# Side-chain swaps in a minibinder against a bacterial four helix bundle protein

The target is a four helix bundle protein from bacteria.

Target sequence: MPGNAVLYKSFQFAVRIVKLSQHLVKNKKEFVLSKQLLRSGTSIGANVNEAQSAQSHADFIAKMAIASKEARETHYWLLLLCETDYLNSNDSHVLSLLEQSEELIKLIVAIVKSAQQNQTK

Starting binder sequence: DEFERLSKKATKLYARLIKSGNTSAGSSVIKGFVDALDGEDDEDLDVTDDDDEDVKEFKKTLKKMVKLQKQ

Predicted starting complex, target first:
């Protein structure tokens, strides 16, 4: 059910999150929120990938719902890092990551809604 | 920088795996990557003789990225 777009976009985002986490640890000496960001940001694509081999339609919906939760959590960590001045909300790279996290939330929610509407199998 | 170069390579390799429909192998490798970043054993990133060439290179690339992230 999920198209190639969500697989690609979630992996692209994950790679950017890995780089950001490294920056926070090495350059900002932030070790707590950066770990949370890393876990949630890389879990989006992990769950999207697991949905590709779901055992049932219900399992697919569950995996994708977890991916959406992780995307919302990642967005929250990015906002919190901006509010605590570890990230600059005027930085184009930070704004881009915020936009990507929102795009992933919308995309995954749409996939879940579509799958729920087709839950006749 | 070296991480950026590896990141572009990993993205291209992943895109090829998606295009070829090899999403099951990709899923295992992605799980290994996430586990390795979390400090777990990265055995899923170990290259095996059964892996095709794109999967082998993907694993190698991700393993290098984990090393750089942790330095």
């Amino acid at each position: 059910m999920p198209g190639n777009a969500v697989l690609y976009k979630s992996f692209q985002f994950a790679v950017r999150i890995v780089k950001l986490s490294q920056h926070l640890v090495k350059n900002k000496k932030e070790f707590v929120l950066s770990k949370q960001l890393l876990r949630s940001g890389t879990s989006i694509g992990a769950n999207v990938n697991e949905a590709q081999s779901a055992q049932s339609h219900a399992d697919f919906i569950a995996k994708m719902a977890i991916a959406s939760k992780e995307a919302r959590e990642t967005h929250y960590w990015l906002l919190l890092l901006c509010e605590t001045d570890y990230l600059n909300s005027n930085d184009s790279h930070v704004l881009s990551l915020l936009e990507q996290s929102e795009e992933l939330i919308k995309l995954i929610v749409a996939i879940v809604k579509s799958a729920q509407q087709n839950q006749t199998k | 920088d070296e991480f950026e170069r590896l990141s572009k390579k990993a993205t291209k390799l992943y895109a090829r795996l998606i295009k070829s429909g090899n999403t099951s192998a990709g899923s295992s490798v992605i799980k290994g990557f996430v586990d390795a970043l979390d400090g777990e054993d990265d055995e899923d990133l170990d290259v095996t003789d059964d892996d095709d060439e794109d999967v082998k290179e993907f694993k190698k690339t991700l393993k290098k990225m984990v090393k750089l992230q942790k330095q």

All structures and binding effects described here are computed, and none is measured.

## Design 1

The predicted binding call for A10->V + F33->Y + Q71->I is a large loss against the starting binder, which remains the current lead. Before the swaps, binder A10 in helix 1 rests against target F11, binder F33 in helix 2 meets target V18, and the binder's terminal Q71 has a backbone hydrogen bond with target K26. Afterward the binder cannot be placed reliably. Added bulk at position 10 or 33 may crowd the interface, but no single swap can be blamed.

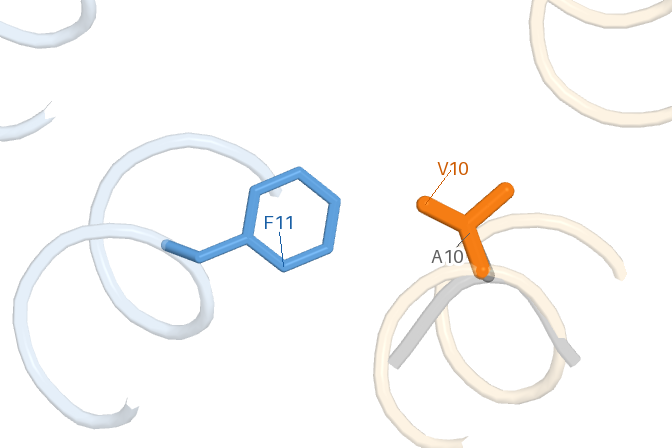
Binder A10->V beside target F11, laid onto the earlier pose, with the old side chain gray, the new one orange and the target blue. The close-ups each come from a single predicted structure, whose polar contacts are dashed; some don't hold up in repeat predictions, and the text doesn't count them.

## Design 2

The computed effect of F3->Y + T23->N + I30->L on binding is unfavorable. Binder Y3 keeps target V18 and K19, and adds packing and a hydrogen bond to target V15, the latter to its backbone. Binder N23 settles against target Q52, while binder L30 retains target F11, A46 and N49. These contacts look richer and do not explain the loss.

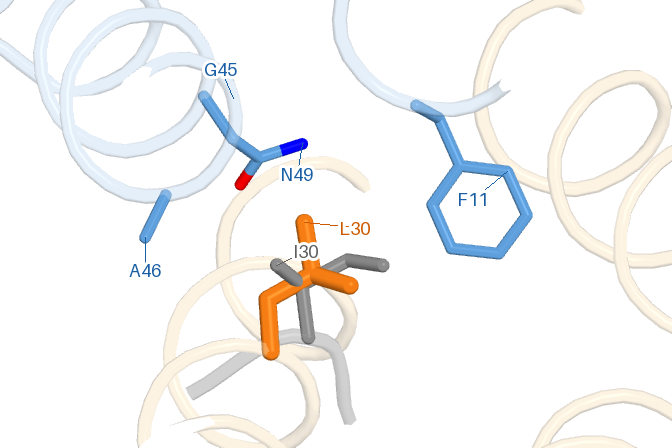
Binder I30->L among target F11, G45, A46 and N49.

## Design 3

When introduced into this binder, D1->Q + F3->L + L62->A has essentially no predicted effect on binding, and the current lead stays. Binder Q1 gives up the salt bridge to target K19, binder L3 lies against target K19 and Q22 instead of V18 and K19, and binder A62 no longer reaches target F11. New contacts, including binder F33 with target F11 and a hydrogen bond from binder S27 to target N49, may compensate.

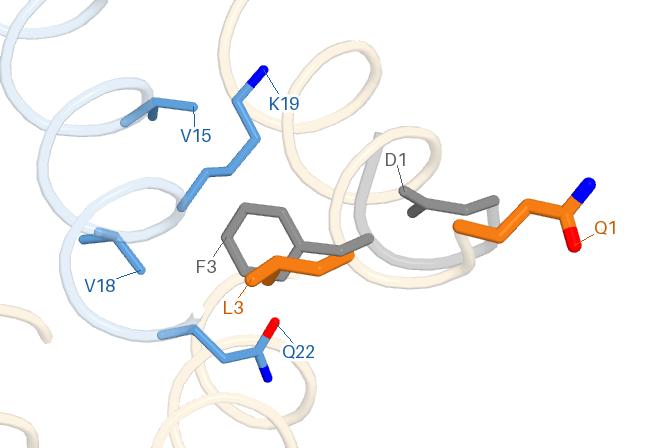
Binder F3->L and D1->Q near target V15, V18, K19 and Q22.

## Design 4

For F33->I, the modelled binding call is a large loss. Binder F33 contacts target V18 from helix 2, whereas the isoleucine design has no dependable docking arrangement. Hydrophobic character alone seems insufficient. Since tyrosine here also accompanies a large loss in design 1, the particular shape of phenylalanine may support the interface or the binder's own fold.

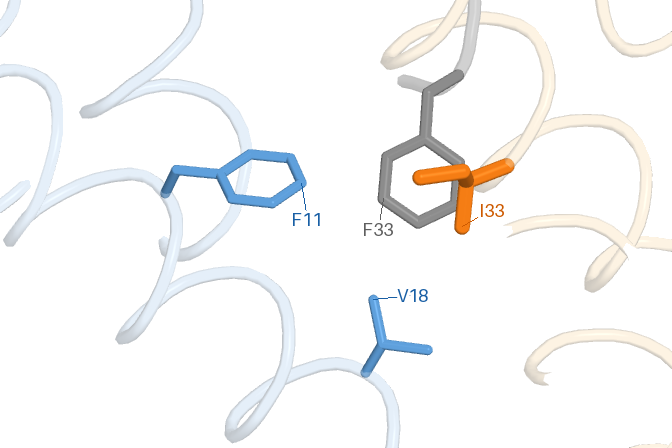
Binder F33->I with target F11 and V18.

## Design 5

The expected effect of L62->W on binding is strongly unfavorable. Binder L62 in helix 3 sits against target F11, and with tryptophan no trustworthy complex emerges. Alanine is tolerated here within design 3, which suggests that overfilling this space costs more than leaving it partly empty.

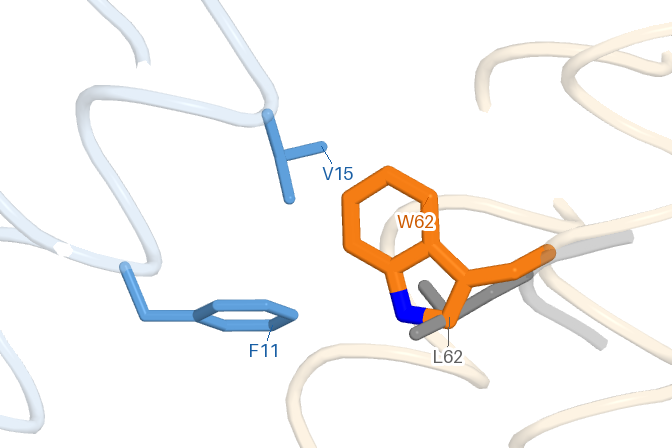
Binder L62->W next to target F11 and V15.

## Design 6

Introducing S27->A + K31->L + Q69->E is predicted to impair binding severely. In the current lead, binder S27 meets target N49, binder K31 grazes target E50, and binder Q69 leans on target V18. The swaps remove a hydroxyl and a positive charge facing a polar patch, and put a negative charge beside a valine. Any of these could hurt, but the new binding geometry is too uncertain to say which.

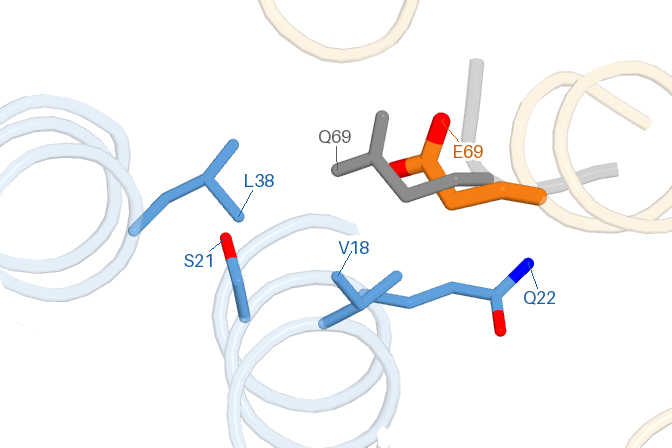
Binder Q69->E near target V18, S21, Q22 and L38.

## Design 7

The computed call for A15->I + I30->P + Q69->K is a large loss of binding. Binder A15 originally touches target Y8, binder I30 spans target F11, A46 and N49, and binder Q69 adjoins target V18. The altered binder finds no convincing placement. Proline lacks the backbone amide hydrogen a helix needs, so disruption of helix 2 is plausible, although that swap is not tested alone.

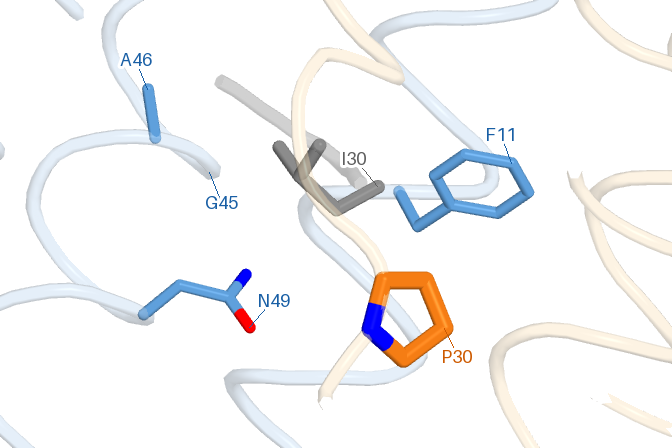
Binder I30->P, laid onto the earlier pose, with target F11, G45, A46 and N49.

## Design 8

The effect of S7->F on predicted binding is strongly unfavorable. Binder S7 in helix 1 only brushes target V15, and phenylalanine leaves the binder's position unresolved. A light contact need not mean spare room: the gap here is probably too narrow for an aromatic ring.

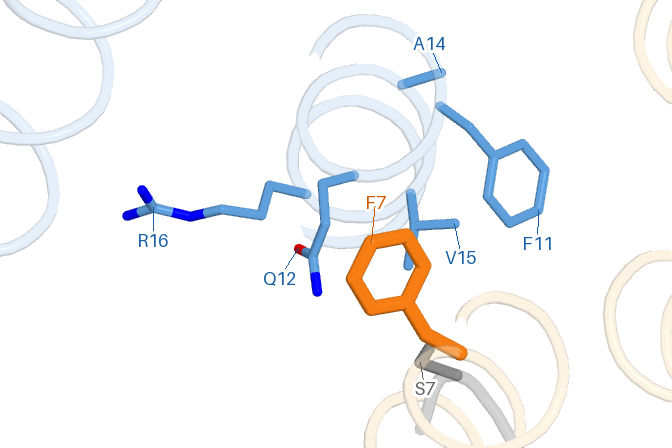
Binder S7->F, superimposed on the earlier pose, with target F11, Q12, A14, V15 and R16.

## Design 9

In this binder, F3->Y + L37->V + L62->F greatly impairs modelled binding. Beforehand, binder F3 covers target V18 and K19, binder L37 meets target V18 and L38, and binder L62 meets target F11. No reliable contacts can be assigned afterward. Crowding at position 62 would echo design 5, but valine's shorter reach and weaker helix preference, or the added hydroxyl at position 3, could also contribute.

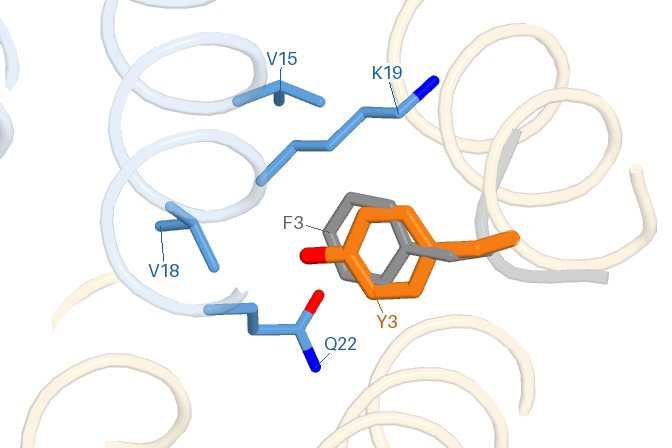
Binder F3->Y beside target V15, V18, K19 and Q22.

## Design 10

The predicted binding call for T23->E is a large loss. Binder T23 in helix 2 lightly touches target Q52, while glutamate instead skims target N4, L7 and N49. None of these offers a positive charge, so the carboxylate may lose some hydration without gaining a partner. Such faint contacts do not fully explain the size of the loss.

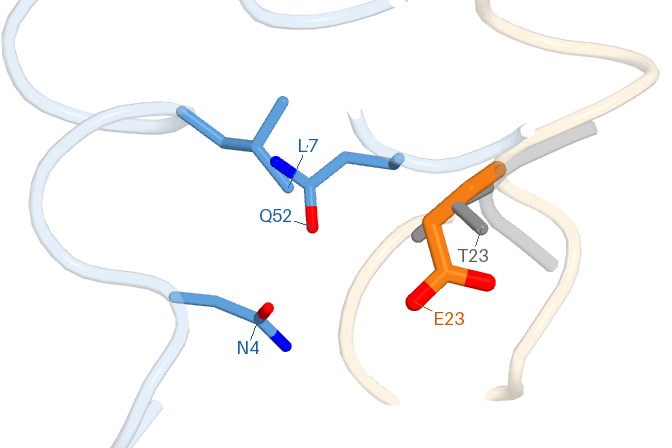
Binder T23->E with target N4, L7 and Q52.

## Design 11

Y14->L has a strongly unfavorable computed effect on binding. Binder Y14 in helix 1 lies across target L7 and F11 and forms a hydrogen bond with target N49. Leucine keeps only the contact with target F11, and binder S7 gains one with target V15. Tyrosine seems suited to this boundary between nonpolar and polar surface because it supplies both a broad ring and a hydroxyl.

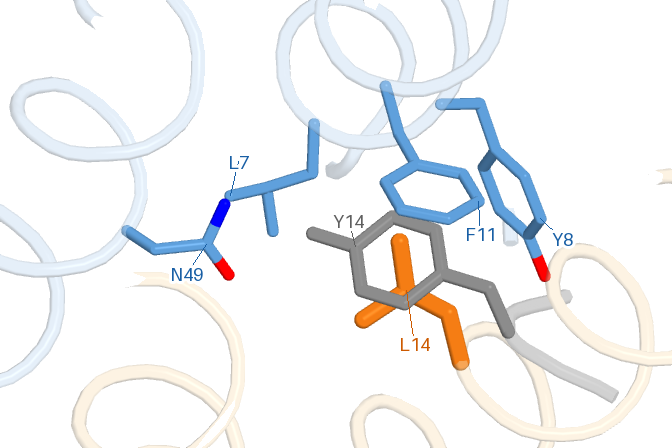
Binder Y14->L among target L7, Y8, F11 and N49.

## Design 12

Once introduced, L68->Q is expected to weaken binding sharply. Binder L68 in helix 3 has a backbone hydrogen bond with target Q22, and the glutamine design yields no credible bound arrangement. Glutamine has the same backbone, so that bond does not explain the result. The swap may instead disturb how the end of the helix sits.

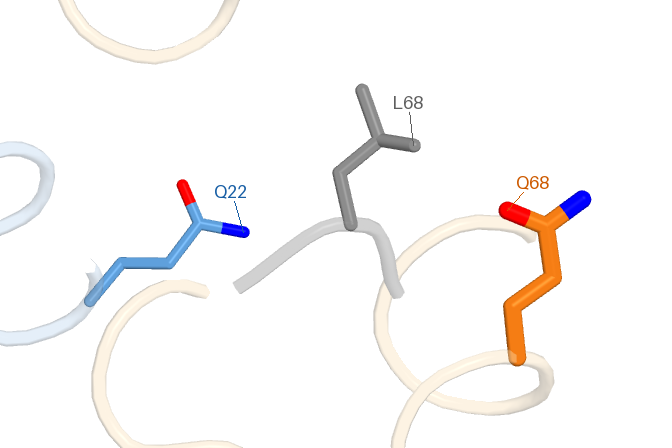
Binder L68->Q, overlaid on the earlier pose, beside target Q22.

## Design 13

The modelled call for V34->I is a large loss of binding. Both side chains contact target T42 from helix 2, but with isoleucine, nearby binder I30 loses target N49. One extra methylene group may be enough to shift a closely fitted helix, however conservative the swap appears.

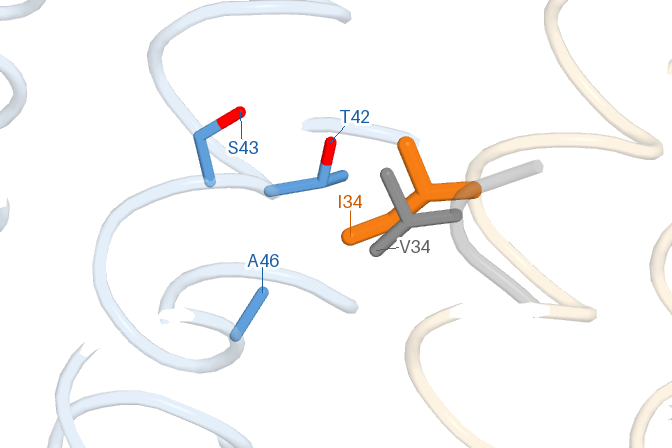
Binder V34->I facing target T42, S43 and A46.

## Design 14

The predicted effect of I18->T on binding is unfavorable. Binder I18 in helix 1 reaches target N4, L7 and Y8, whereas the smaller, more polar threonine reaches only L7. Elsewhere, binder T11 gains target F11, and binder S27 and I30 stop packing against target N49, though S27 gains a backbone hydrogen bond with it. Reduced nonpolar coverage is a likely cause.

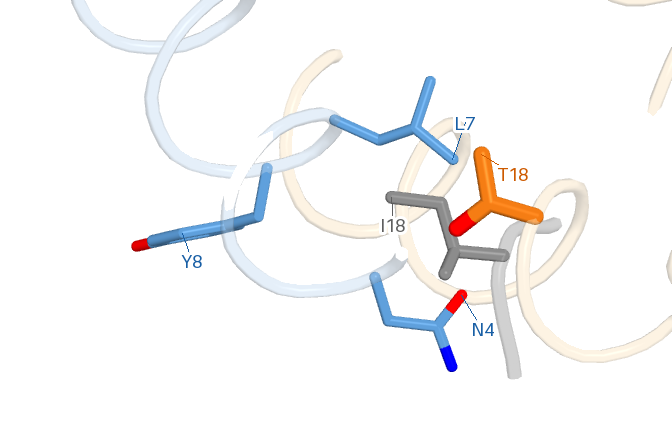
Binder I18->T near target N4, L7 and Y8.

## Design 15

When introduced into this binder, K31->R improves predicted binding, and this design becomes the current lead. Binder K31 in helix 2 makes only glancing contact with target E50, while arginine forms a salt bridge with it. The longer reach and flat guanidinium group probably suit that carboxylate better. Binder S27 also gains target E50, and binder Y14 adds packing against target N49 and a hydrogen bond to the backbone of target L7.

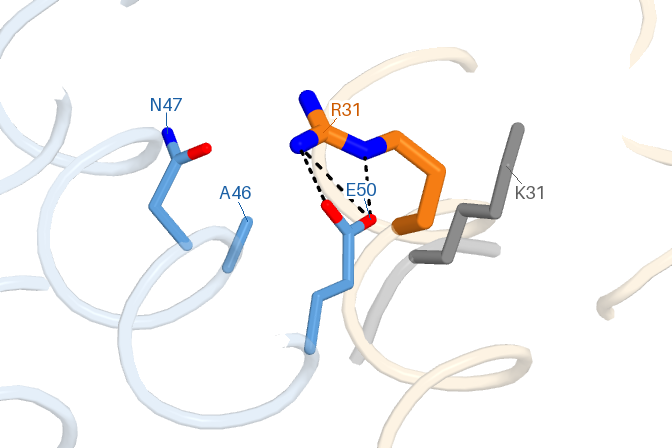
Binder K31->R with target A46, N47 and E50.

## Design 16

The computed binding call for L37->M + L68->F + Q69->N is a large loss against the current lead, which now carries R31. Binder M37 keeps target V18 but loses target L38. Binder F68 forfeits the backbone hydrogen bond with target Q22, while binder N69 leaves target V18 to bond with Q22. Farther away, binder Y14 loses its hold on target L7, suggesting a broader shift that cannot be traced to one swap.

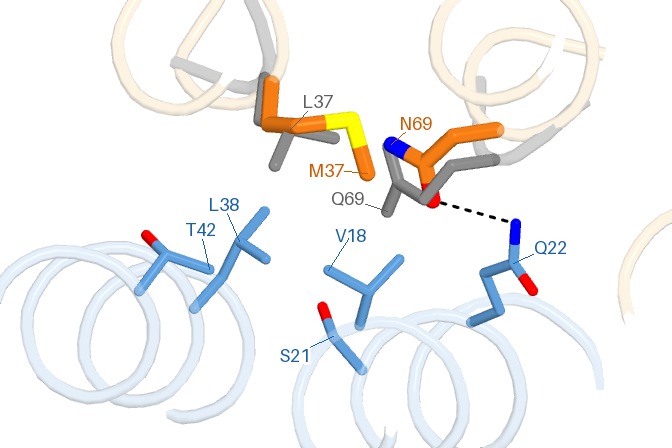
Binder Q69->N and L37->M near target V18, S21, Q22, L38 and T42.

## Design 17

The modelled effect of D38->L + D44->G + Q69->A on binding is favorable, and all three swaps join R31 in the current lead. Binder D38 in helix 2 scarcely reaches target K35, whereas leucine nestles against target L38 and R39. Binder A69 trades contact with target V18 for a backbone hydrogen bond with target Q22. Binder position 44, in a loop, has no lasting target contact either way.

Elsewhere, binder F3 gains target V15 and binder T23 gains target S53, while binder F33 loses target V18 and binder L37 loses target L38. Leucine plausibly suits the target's leucine and the nonpolar stem of its arginine, but the gain belongs to the combination.

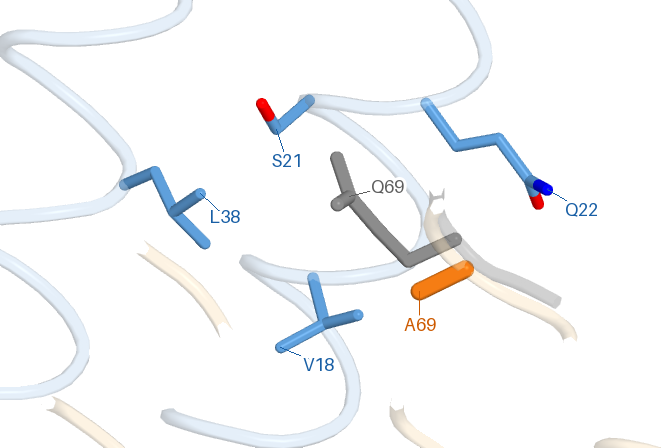
Binder Q69->A beside target V18, S21, Q22 and L38.

## Design 18

Adding F3->S + Y14->A + A69->S is predicted to impair binding severely. Binder F3 covers target V15, V18 and K19, but serine merely grazes K19, whose salt bridge with binder D1 also disappears. Binder A14 retains target F11 but loses packing and hydrogen bonds with target L7 and N49. Binder S69 loses the backbone bond with target Q22. Removing both rings probably matters, and design 11 independently supports that reading for Y14.

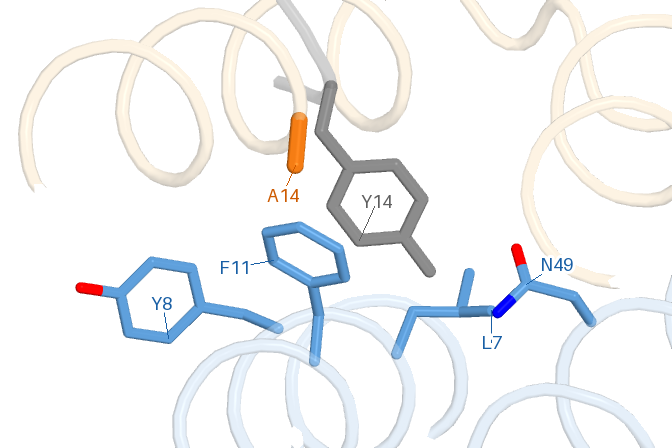
Binder Y14->A with target L7, Y8, F11 and N49.

## Design 19

The expected binding call for A15->Y + L68->A + A69->N is a loss, so the current lead stands. Binder Y15 still meets target Y8, binder A68 and N69 keep their backbone bonds with target Q22, and N69 adds target V18. However, binder D1, F3 and T23 lose target K19, V15 and S53, respectively. The swaps may preserve their local contacts while nudging the rest of the binder out of place.

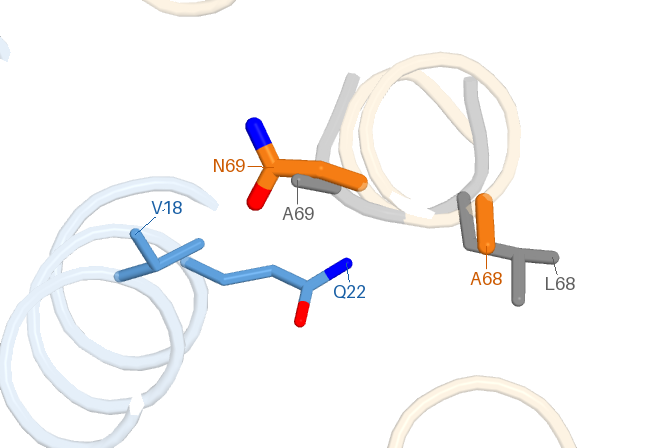
Binder A69->N and L68->A near target V18 and Q22.

## The resulting binder

The best design overall is design 17, which carries K31->R + D38->L + D44->G + Q69->A. Its predicted binding is far better than that of the starting binder, and its interface is modelled with confidence.

Final binder sequence: DEFERLSKKATKLYARLIKSGNTSAGSSVIRGFVDALLGEDDEGLDVTDDDDEDVKEFKKTLKKMVKLAKQ

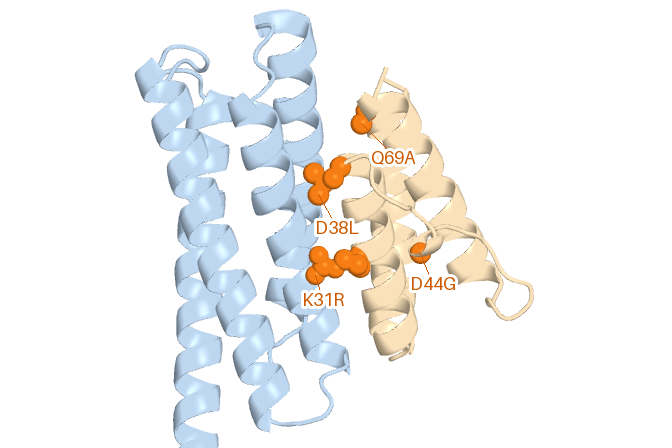
The whole final complex, with the target pale blue, the binder pale orange and side chains that differ from the start as orange spheres.

## What this target wants from a binder

The predictions favor closely fitted nonpolar coverage of target L7, Y8, F11, V15 and V18. Single swaps support tyrosine at binder position 14, where it also hydrogen bonds with target N49, and isoleucine at position 18. Binder A10, I30 and L62 surround target F11, while binder F3, L37 and M65 cover the region of target V15 and V18. Valine is preferred to isoleucine at binder position 34, opposite target T42. Phenylalanine is likewise preferred at binder position 33, perhaps for structural reasons, since its target contact is absent from the final complex.

Along helix 2, the predictions favor arginine at binder position 31 to pair with target E50, the only gain isolated to one swap. Binder L38, facing target L38 and R39, is favored as a package with binder G44 and A69. Binder positions 68 and 69 hold target Q22 through backbone hydrogen bonds, yet side chains still matter there, with leucine preferred to glutamine at 68.

The predictions argue against bulky aromatics at binder positions 7 and 62, glutamate at 23, and smaller replacements at 14 and 18. Proline at binder position 30 is suspect on chemical grounds, though it is tried only in combination. Extra contacts alone do not ensure better predicted binding: the favored designs add complementary partners around the edges while keeping the central fit about target F11 and N49.